# Mutating a nanobody against a Flavobacterium nuclear transport factor 2 family protein

The nanobody covers a surface of helix, strands and loops on a nuclear transport factor 2 family protein from Flavobacterium. Hydrophobic side chains share this site with lysines, an arginine and several acidic residues.

Target sequence, possibly one domain of the protein: MKIKTVCADKMILQSISESSVKGNKLSNESAAEFYKSIATIPSTMKFQEKILSYNIQIDGTMAHVWTPYEFYLNDKLSHTGVNTFTLFKEKDSWKIIYLIDTRRK

Starting nanobody: QVQLVESGGGLVQAGGSLRLSCAASRSLHNPDEMGWYRQAPGKQRELVADIDKDGNTVYADSVKGRFTIARDNAKNTAYLQMNSLKPEDTAVYYCNAELSYLLGVYLWGQGTQVTVSS

Here is the predicted structure of the unmutated complex.
């Protein structure tokens, strides 16, 4: 499944990074910029996200998902945090309309 | 394969200046951050300067007022202007680029030596 098929066209993307070196930062990224960034990742780089748990709340055509995670880069733990997704049910499919995560090392 | 290439290092007398450059070996798409770290023998690697794609900067206290980071977003290149160099600035300087905050993917250069003689 390609990431674009589960994301709304105007999905809002944000990330909170916590760093003792650089400070804490809230960042915004457009879906288009995110897709372009993925395309430039070297094909030899291995990454994996391990979802530790799911908490899902549904109200009609809206869903909210809270997922603590661990992210591995080349089989080594890179960072941890929580993903939060807000989804909208469009016809017969759920689309992500908002994603914000936290990440810390 | 994509790599970061540092240039501009070398030997310089105290009080002198150097300009470091860091460019991708092939085009990157507008990294979210680019920055410089340094590591002296027997010491941990430390942040020197960082700049995001909007031009916001962070500097280590030890280099404020002497070093300036800039980036050329069209070329995906970062520059570190180092003025009033001191022997304590002697280190290997590493370029870093964060491709996307959401992915947390980083690239590191191989480093360039800066030696400041007294």
């Amino acid at each position: 499944m390609k990431i674009k098929t589960v994301c709304a066209d105007k999905m809002i993307l944000q990330s909170i990074s916590e760093s003792s070196v650089k400070g804490n930062k809230l960042s915004n990224e457009s879906a288009a910029e995110f897709y372009k960034s993925i395309a430039t990742i070297p094909s030899t780089m291995k990454f994996q996200e391990k979802i530790l748990s799911y908490n899902i709340q549904i109200d009609g055509t809206m869903a909210h998902v809270w997922t603590p995670y661990e992210f591995y880069l080349n089989d080594k733990l890179s960072h941890t945090g929580v993903n939060t997704f807000t989804l909208f049910k469009e016809k017969d499919s759920w689309k992500i309309i908002y994603l914000i995560d936290t990440r810390r090392k | 394969q994509v790599q970061l290439v540092e240039s501009g290092g070398g030997l310089v007398q105290a009080g002198g200046s150097l300009r470091l450059s860091c460019a991708a070996s092939r085009s990157l798409h507008n990294p979210d951050e680019m920055g410089w770290y340094r590591q002296a023998p027997g010491k941990q690697r430390e942040l020197v300067a960082d700049i995001d794609k909007d031009g916001n900067t962070v500097y280590a206290d030890s280099v404020k007022g002497r070093f300036t980071i800039a980036r050329d977003n069209a070329k995906n290149t970062a520059y570190l202007q180092m003025n009033s160099l001191k022997p304590e600035d002697t280190a290997v300087y590493y370029c870093n680029a964060e491709l996307s905050y959401l992915l947390g993917v980083y690239l590191w250069g191989q480093g360039t030596q800066v030696t400041v003689s007294s």

Numbering runs sequentially along each chain and follows no antibody scheme. All structures and mutation effects here come from computation rather than experiment.

Initially, the binder's E33 in CDR1 and D50 and D52 in CDR2 form salt bridges to a pair of target lysines, K22 and K25. In CDR3, L102 rests against target L13 and F34, and L103 against target F34, I38 and I41. Each variant is made from, and compared with, the best design so far, called the incumbent.

## K to I at position 53, Y to R at position 101

Together, I53 and R101 leave predicted affinity about unchanged. In CDR2, K53 only grazes target N28, and isoleucine finds no lasting partner. In CDR3, R101 keeps tyrosine's contact with target S27 and its backbone hydrogen bond to target R103, but replaces a hydrogen bond to target K25 with a nearby like charge. New contacts elsewhere may compensate. The starting design remains the incumbent.

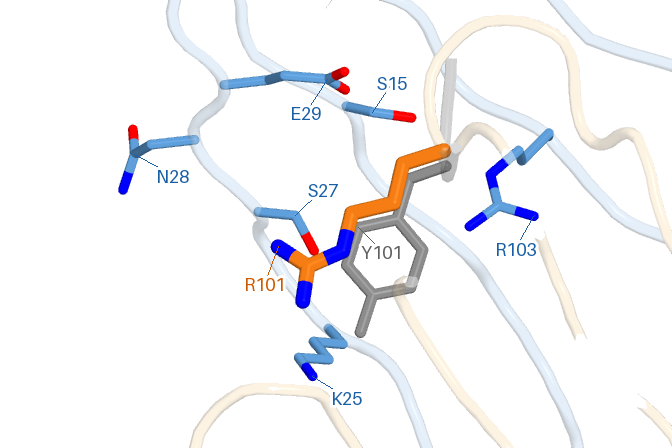
Y to R at position 101, with the old side chain gray, the new one orange, and target residues including K25, S27 and R103 blue. Throughout, dashed lines are the polar contacts of just the one model drawn; some don't hold up in repeat predictions, and the text doesn't count them.

## L to H at position 102, V to I at position 105

This CDR3 pair is predicted to be harmless, but brings no gain. H102 retains leucine's contacts with target L13 and F34 and adds hydrogen bonds to target E29 and D101. I105 reaches beyond target M45 to I41, F47 and F71. The cost of burying a polar histidine may cancel these additions, and neither mutation is kept.

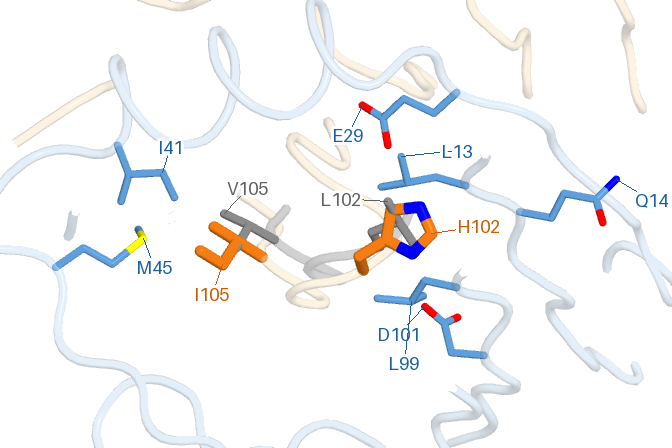
L to H at position 102 and V to I at position 105, near target L13, E29, M45 and D101.

## D to Q at position 50, Y to M at position 101

The combination of Q50 and M101 is expected to hurt. Glutamine lacks the charge that pairs with target K22, and methionine lacks the hydroxyl available to target K25. The variant cannot be placed reliably on the target, so its contacts are unknown. It is discarded.

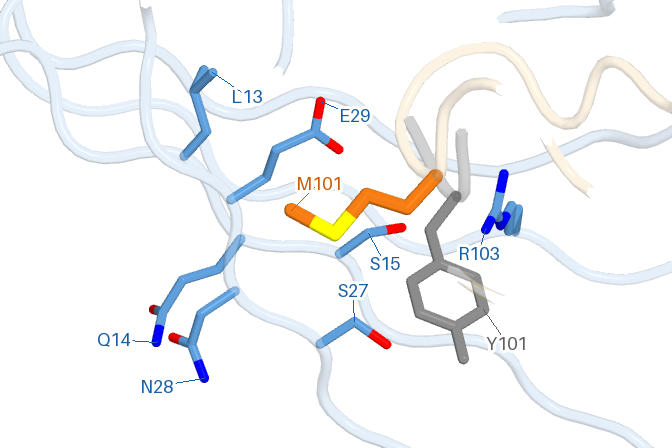
Y to M at position 101, with target S27, E29 and R103.

## V to L at position 58

Leucine here is predicted to boost binding. Valine in this CDR2 position scarcely reaches target K22, whereas the longer leucine lies against it, plausibly using the hydrocarbon stem of the lysine. Binder Q3 and L28 also gain contact with target P42. This variant becomes the incumbent.

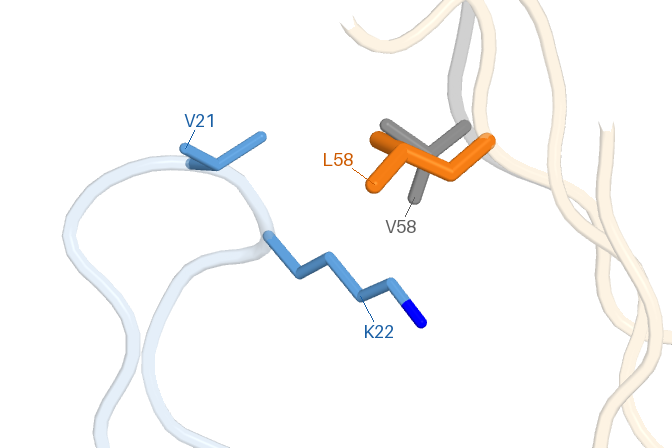
V to L at position 58, beside target V21 and K22.

## L to N at position 99, Y to M at position 101

Predicted affinity is far lower with N99 and M101. The binder shifts, and its position 99 loses a light touch on target S37 and P42. Methionine merely brushes target S37 and T40, abandoning tyrosine's hold on target K25, S27 and R103. Either mutation could be responsible, and both are dropped.

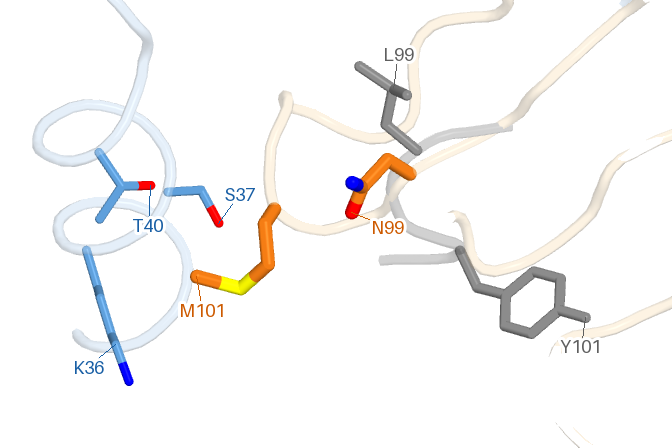
L to N at position 99 and Y to M at position 101, near target K36, S37 and T40, with the old binder overlaid on the new pose.

## Y to R at position 101, L to F at position 102

The calculation disfavors R101 with F102. Arginine hydrogen-bonds to target S17 and S27 but sits near the positive K25 and R103. Phenylalanine spreads onto target Q14, S15 and E29 while losing leucine's contact with target L99. Repulsion or added bulk may outweigh the gains, and the incumbent stands.

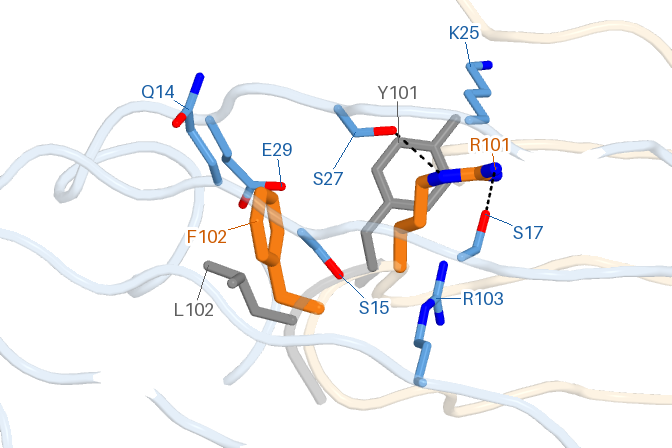
Y to R at position 101 and L to F at position 102, among target Q14, K25, E29 and R103.

## L to R at position 102

R102 is predicted to diminish binding. It still touches target L13 and F34 and gains a salt bridge to target D101, but leaves target L99. An ion pair may not repay the cost of drawing a charge out of water into hydrophobic surroundings. Leucine stays.

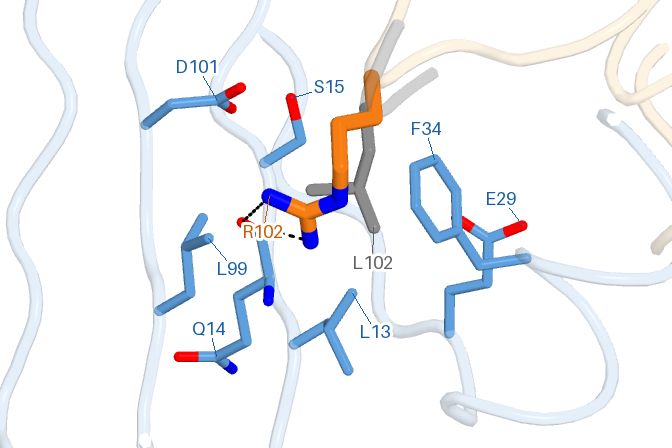
L to R at position 102, with target L13, F34, L99 and D101.

## D to R at position 32

This charge reversal in CDR1 is favored by the calculation. Aspartate sits close to the similarly negative target E29. Arginine forms a salt bridge with that glutamate and hydrogen-bonds to target S37 and the backbone of target E33. Turning repulsion into attraction probably explains the gain, and R32 joins L58 in the incumbent.

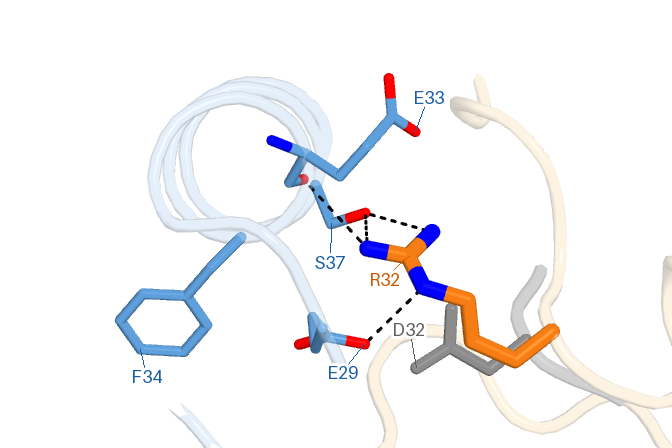
D to R at position 32, facing target E29, E33 and S37.

## L to A at position 58, Y to I at position 106

A58 with I106 is predicted to be very harmful. Alanine still contacts target K22. In CDR3, isoleucine loses tyrosine's hydrogen bond to target R103 and only skims target K105, M45 and L73. The contacts point toward position 106, though this variant cannot separate the two effects. Neither mutation is retained.

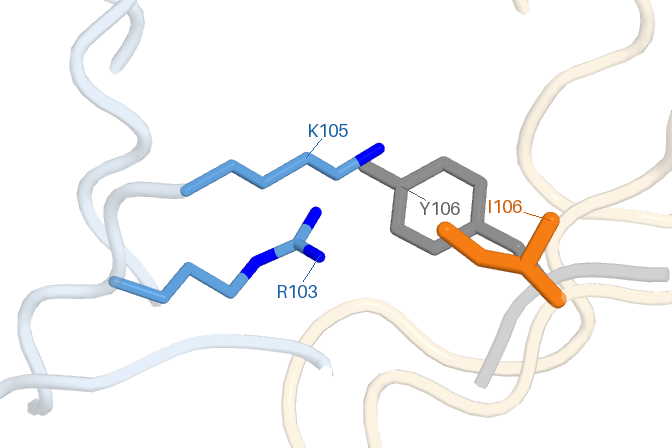
Y to I at position 106, near target R103 and K105.

## L to R at position 102, with R32 present

In this background, R102 is strongly disfavored by the calculation. It again pairs with target D101, but gives up leucine's packing against target L13 and L99 and a backbone hydrogen bond to target E29. A long, charged side chain seems ill suited to this pocket, so L102 remains.

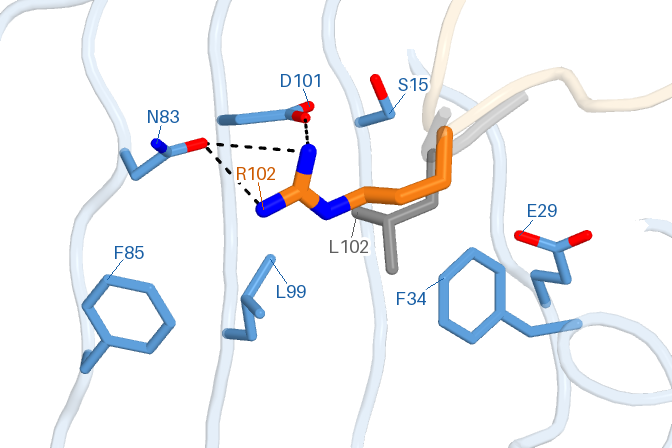
L to R at position 102, among target F34, N83, L99 and D101.

## V to I at position 105

On its own, I105 is predicted to be neutral. It keeps valine's contact with target F71 and exchanges target M45 for F47 and L73. This hydrophobic patch apparently accepts either branched side chain, and the incumbent keeps valine.

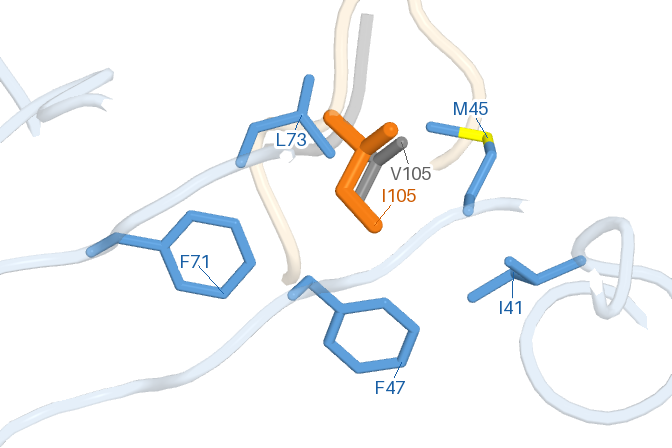
V to I at position 105, beside target M45, F47, F71 and L73.

## D to E at position 52

E52 is expected to hurt badly. Both acids form a salt bridge with target K25, so the local contact does not explain the result. Binder R32 loses its bridge to target E29, suggesting that the extra methylene may disturb neighboring CDR1. Aspartate is retained.

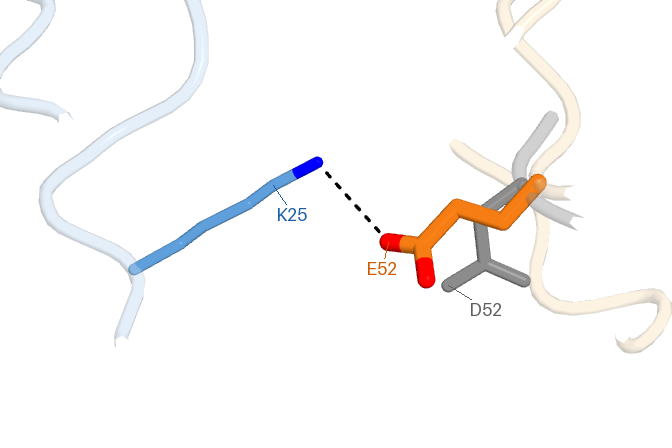
D to E at position 52, with target K25.

## L to F at position 107

Predicted affinity is much lower with F107. The CDR3 ring keeps leucine's contact with target M45 and adds target P42, but binder Q3 and L28 both lose that proline. The larger side chain may displace its neighbors, although those contacts also vanish in unrelated variants. The mutation is dropped.

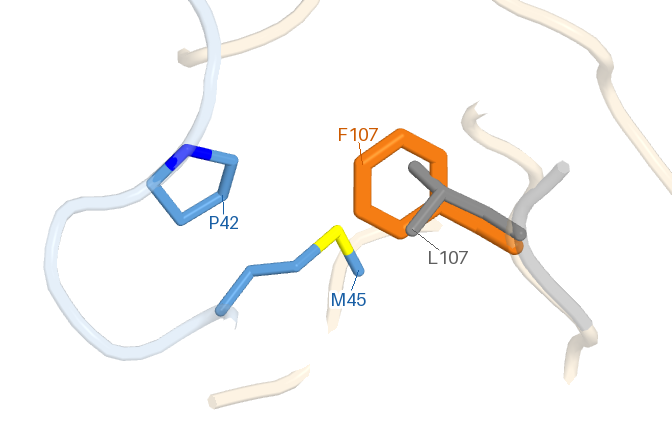
L to F at position 107, near target P42 and M45.

## Y to W at position 106

Tryptophan here is predicted to diminish binding sharply. Tyrosine hydrogen-bonds to target R103 and leans on target K105, whereas tryptophan makes only glancing contact with target K22 and M45. Aromatic character alone seems insufficient without tyrosine's shape or hydroxyl. Y106 stays.

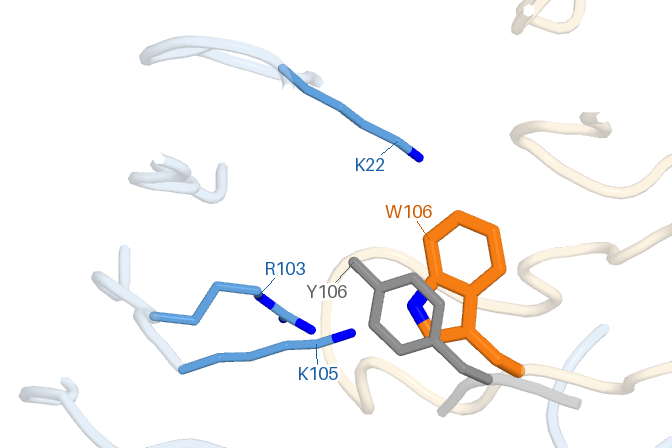
Y to W at position 106, with target K22, R103 and K105.

## Y to R at position 101

R101 alone is predicted to be very harmful and is not kept. It loses tyrosine's hydrogen bond to target K25 and backbone bonds to target S15 and E29, while bringing positive charge near target R103. The starting design lacks those two backbone bonds, which may be why it tolerates this mutation alongside I53.

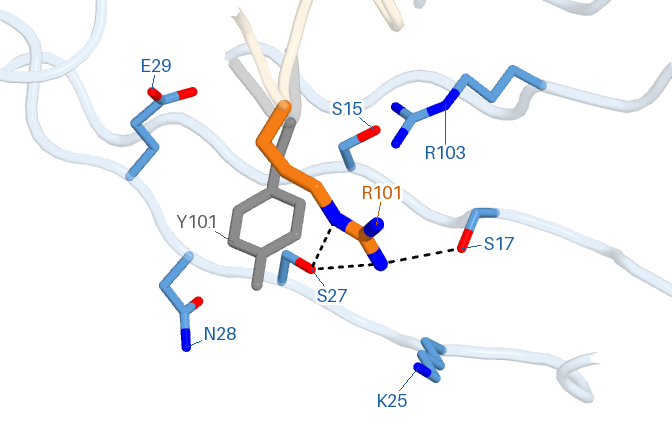
Y to R at position 101, among target S15, K25, E29 and R103.

## S to P at position 100

The calculation heavily disfavors P100. Serine's hydrogen bond to target E29 disappears, proline hardly reaches target S37, and the binder moves on the surface. Proline restricts the backbone and has no amide hydrogen, so it may distort CDR3. The incumbent is unchanged.

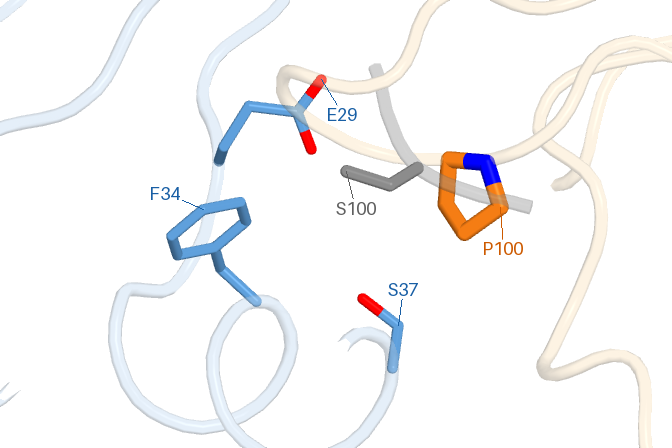
S to P at position 100, near target E29, F34 and S37.

## H to E at position 29, D to E at position 52

These two glutamates give far lower predicted affinity. The one at binder position 29 gains a salt bridge to target K36 but loses histidine's hydrogen bond to target E33 and backbone bonds to target S37 and T40. E52 still pairs with target K25. Since E52 alone fares very poorly, the effect of position 29 remains uncertain. Both are discarded.

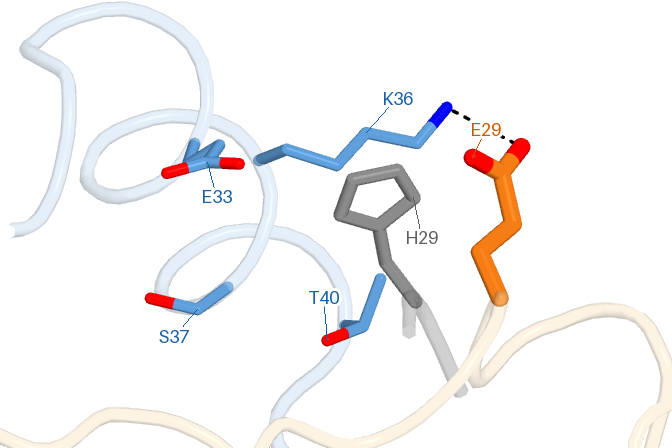
H to E at position 29, beside target E33, K36, S37 and T40.

## E to L at position 98, S to T at position 100

L98 with T100 is expected to help. Leucine surrenders a salt bridge to target R103, while threonine trades serine's hydrogen bond to target E29 for packing against target F34. Binder Y101 also settles against target E29, and Y106 hydrogen-bonds to target K22. Better CDR3 packing may outweigh the polar losses, but neither mutation can take sole credit. Both enter the incumbent.

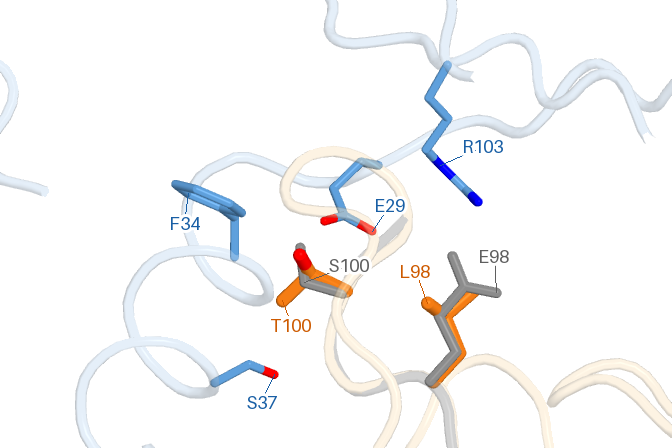
E to L at position 98 and S to T at position 100, with target E29, F34 and R103.

## G to E at position 104

E104 is predicted to be harmful. Glycine lightly touches target H79 and R103, whereas glutamate forms a salt bridge with that arginine and contacts target S78, H79 and K105. However, neighboring binder L103 loses target F47 and its backbone bond to target H79. The loop may need glycine's flexibility or small size, and G104 stays.

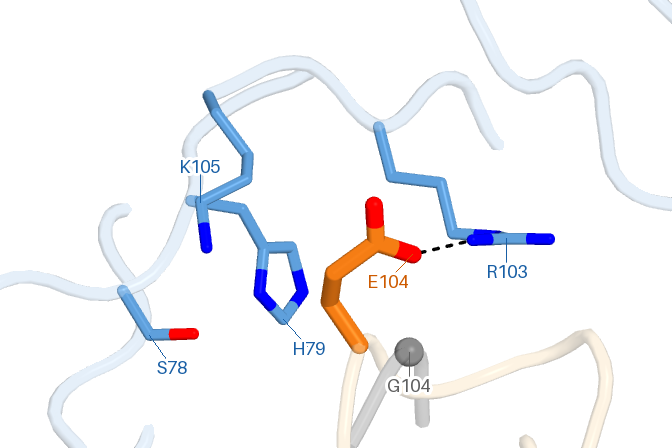
G to E at position 104, among target S78, H79, R103 and K105.

## The final design and what this target wants

The best design carries V to L at position 58, D to R at position 32, E to L at position 98 and S to T at position 100. Its predicted affinity is far higher than the starting nanobody's, and its interface is modelled with confidence.

Final sequence: QVQLVESGGGLVQAGGSLRLSCAASRSLHNPREMGWYRQAPGKQRELVADIDKDGNTLYADSVKGRFTIARDNAKNTAYLQMNSLKPEDTAVYYCNALLTYLLGVYLWGQGTQVTVSS

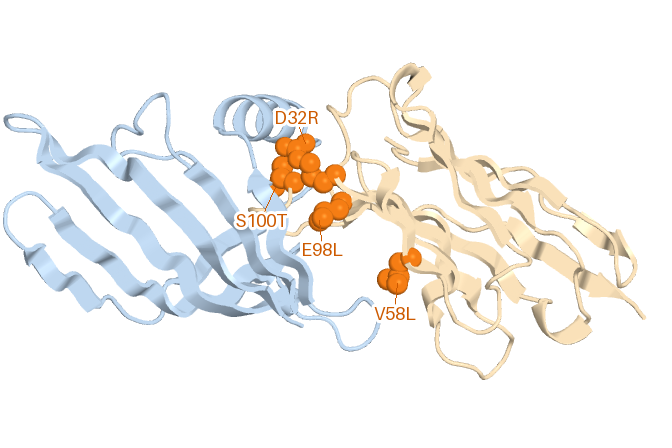
The final complex, with the target pale blue, the binder pale orange and the mutated side chains as orange spheres.

The predictions favor charges matched locally: arginine at binder position 32 opposite target E29, and the binder's acidic E33, D50 and D52 opposite target K22 and K25. Leucine at position 58 adds packing against target K22.

In CDR3, they favor T100, tested only with L98, and L102 against target F34, with L103 and a branched hydrophobic residue at position 105 covering the patch around target F71. Tyrosines at positions 101 and 106 supply hydrogen bonds, those of Y101 finally through the backbone.

The calculations argue against arginine at binder positions 101 and 102, proline at 100, glutamate at 52 or 104, and bulkier side chains at 106 and 107. A new salt bridge is not enough by itself: this surface appears to reward contacts that leave CDR1 and CDR3 well seated.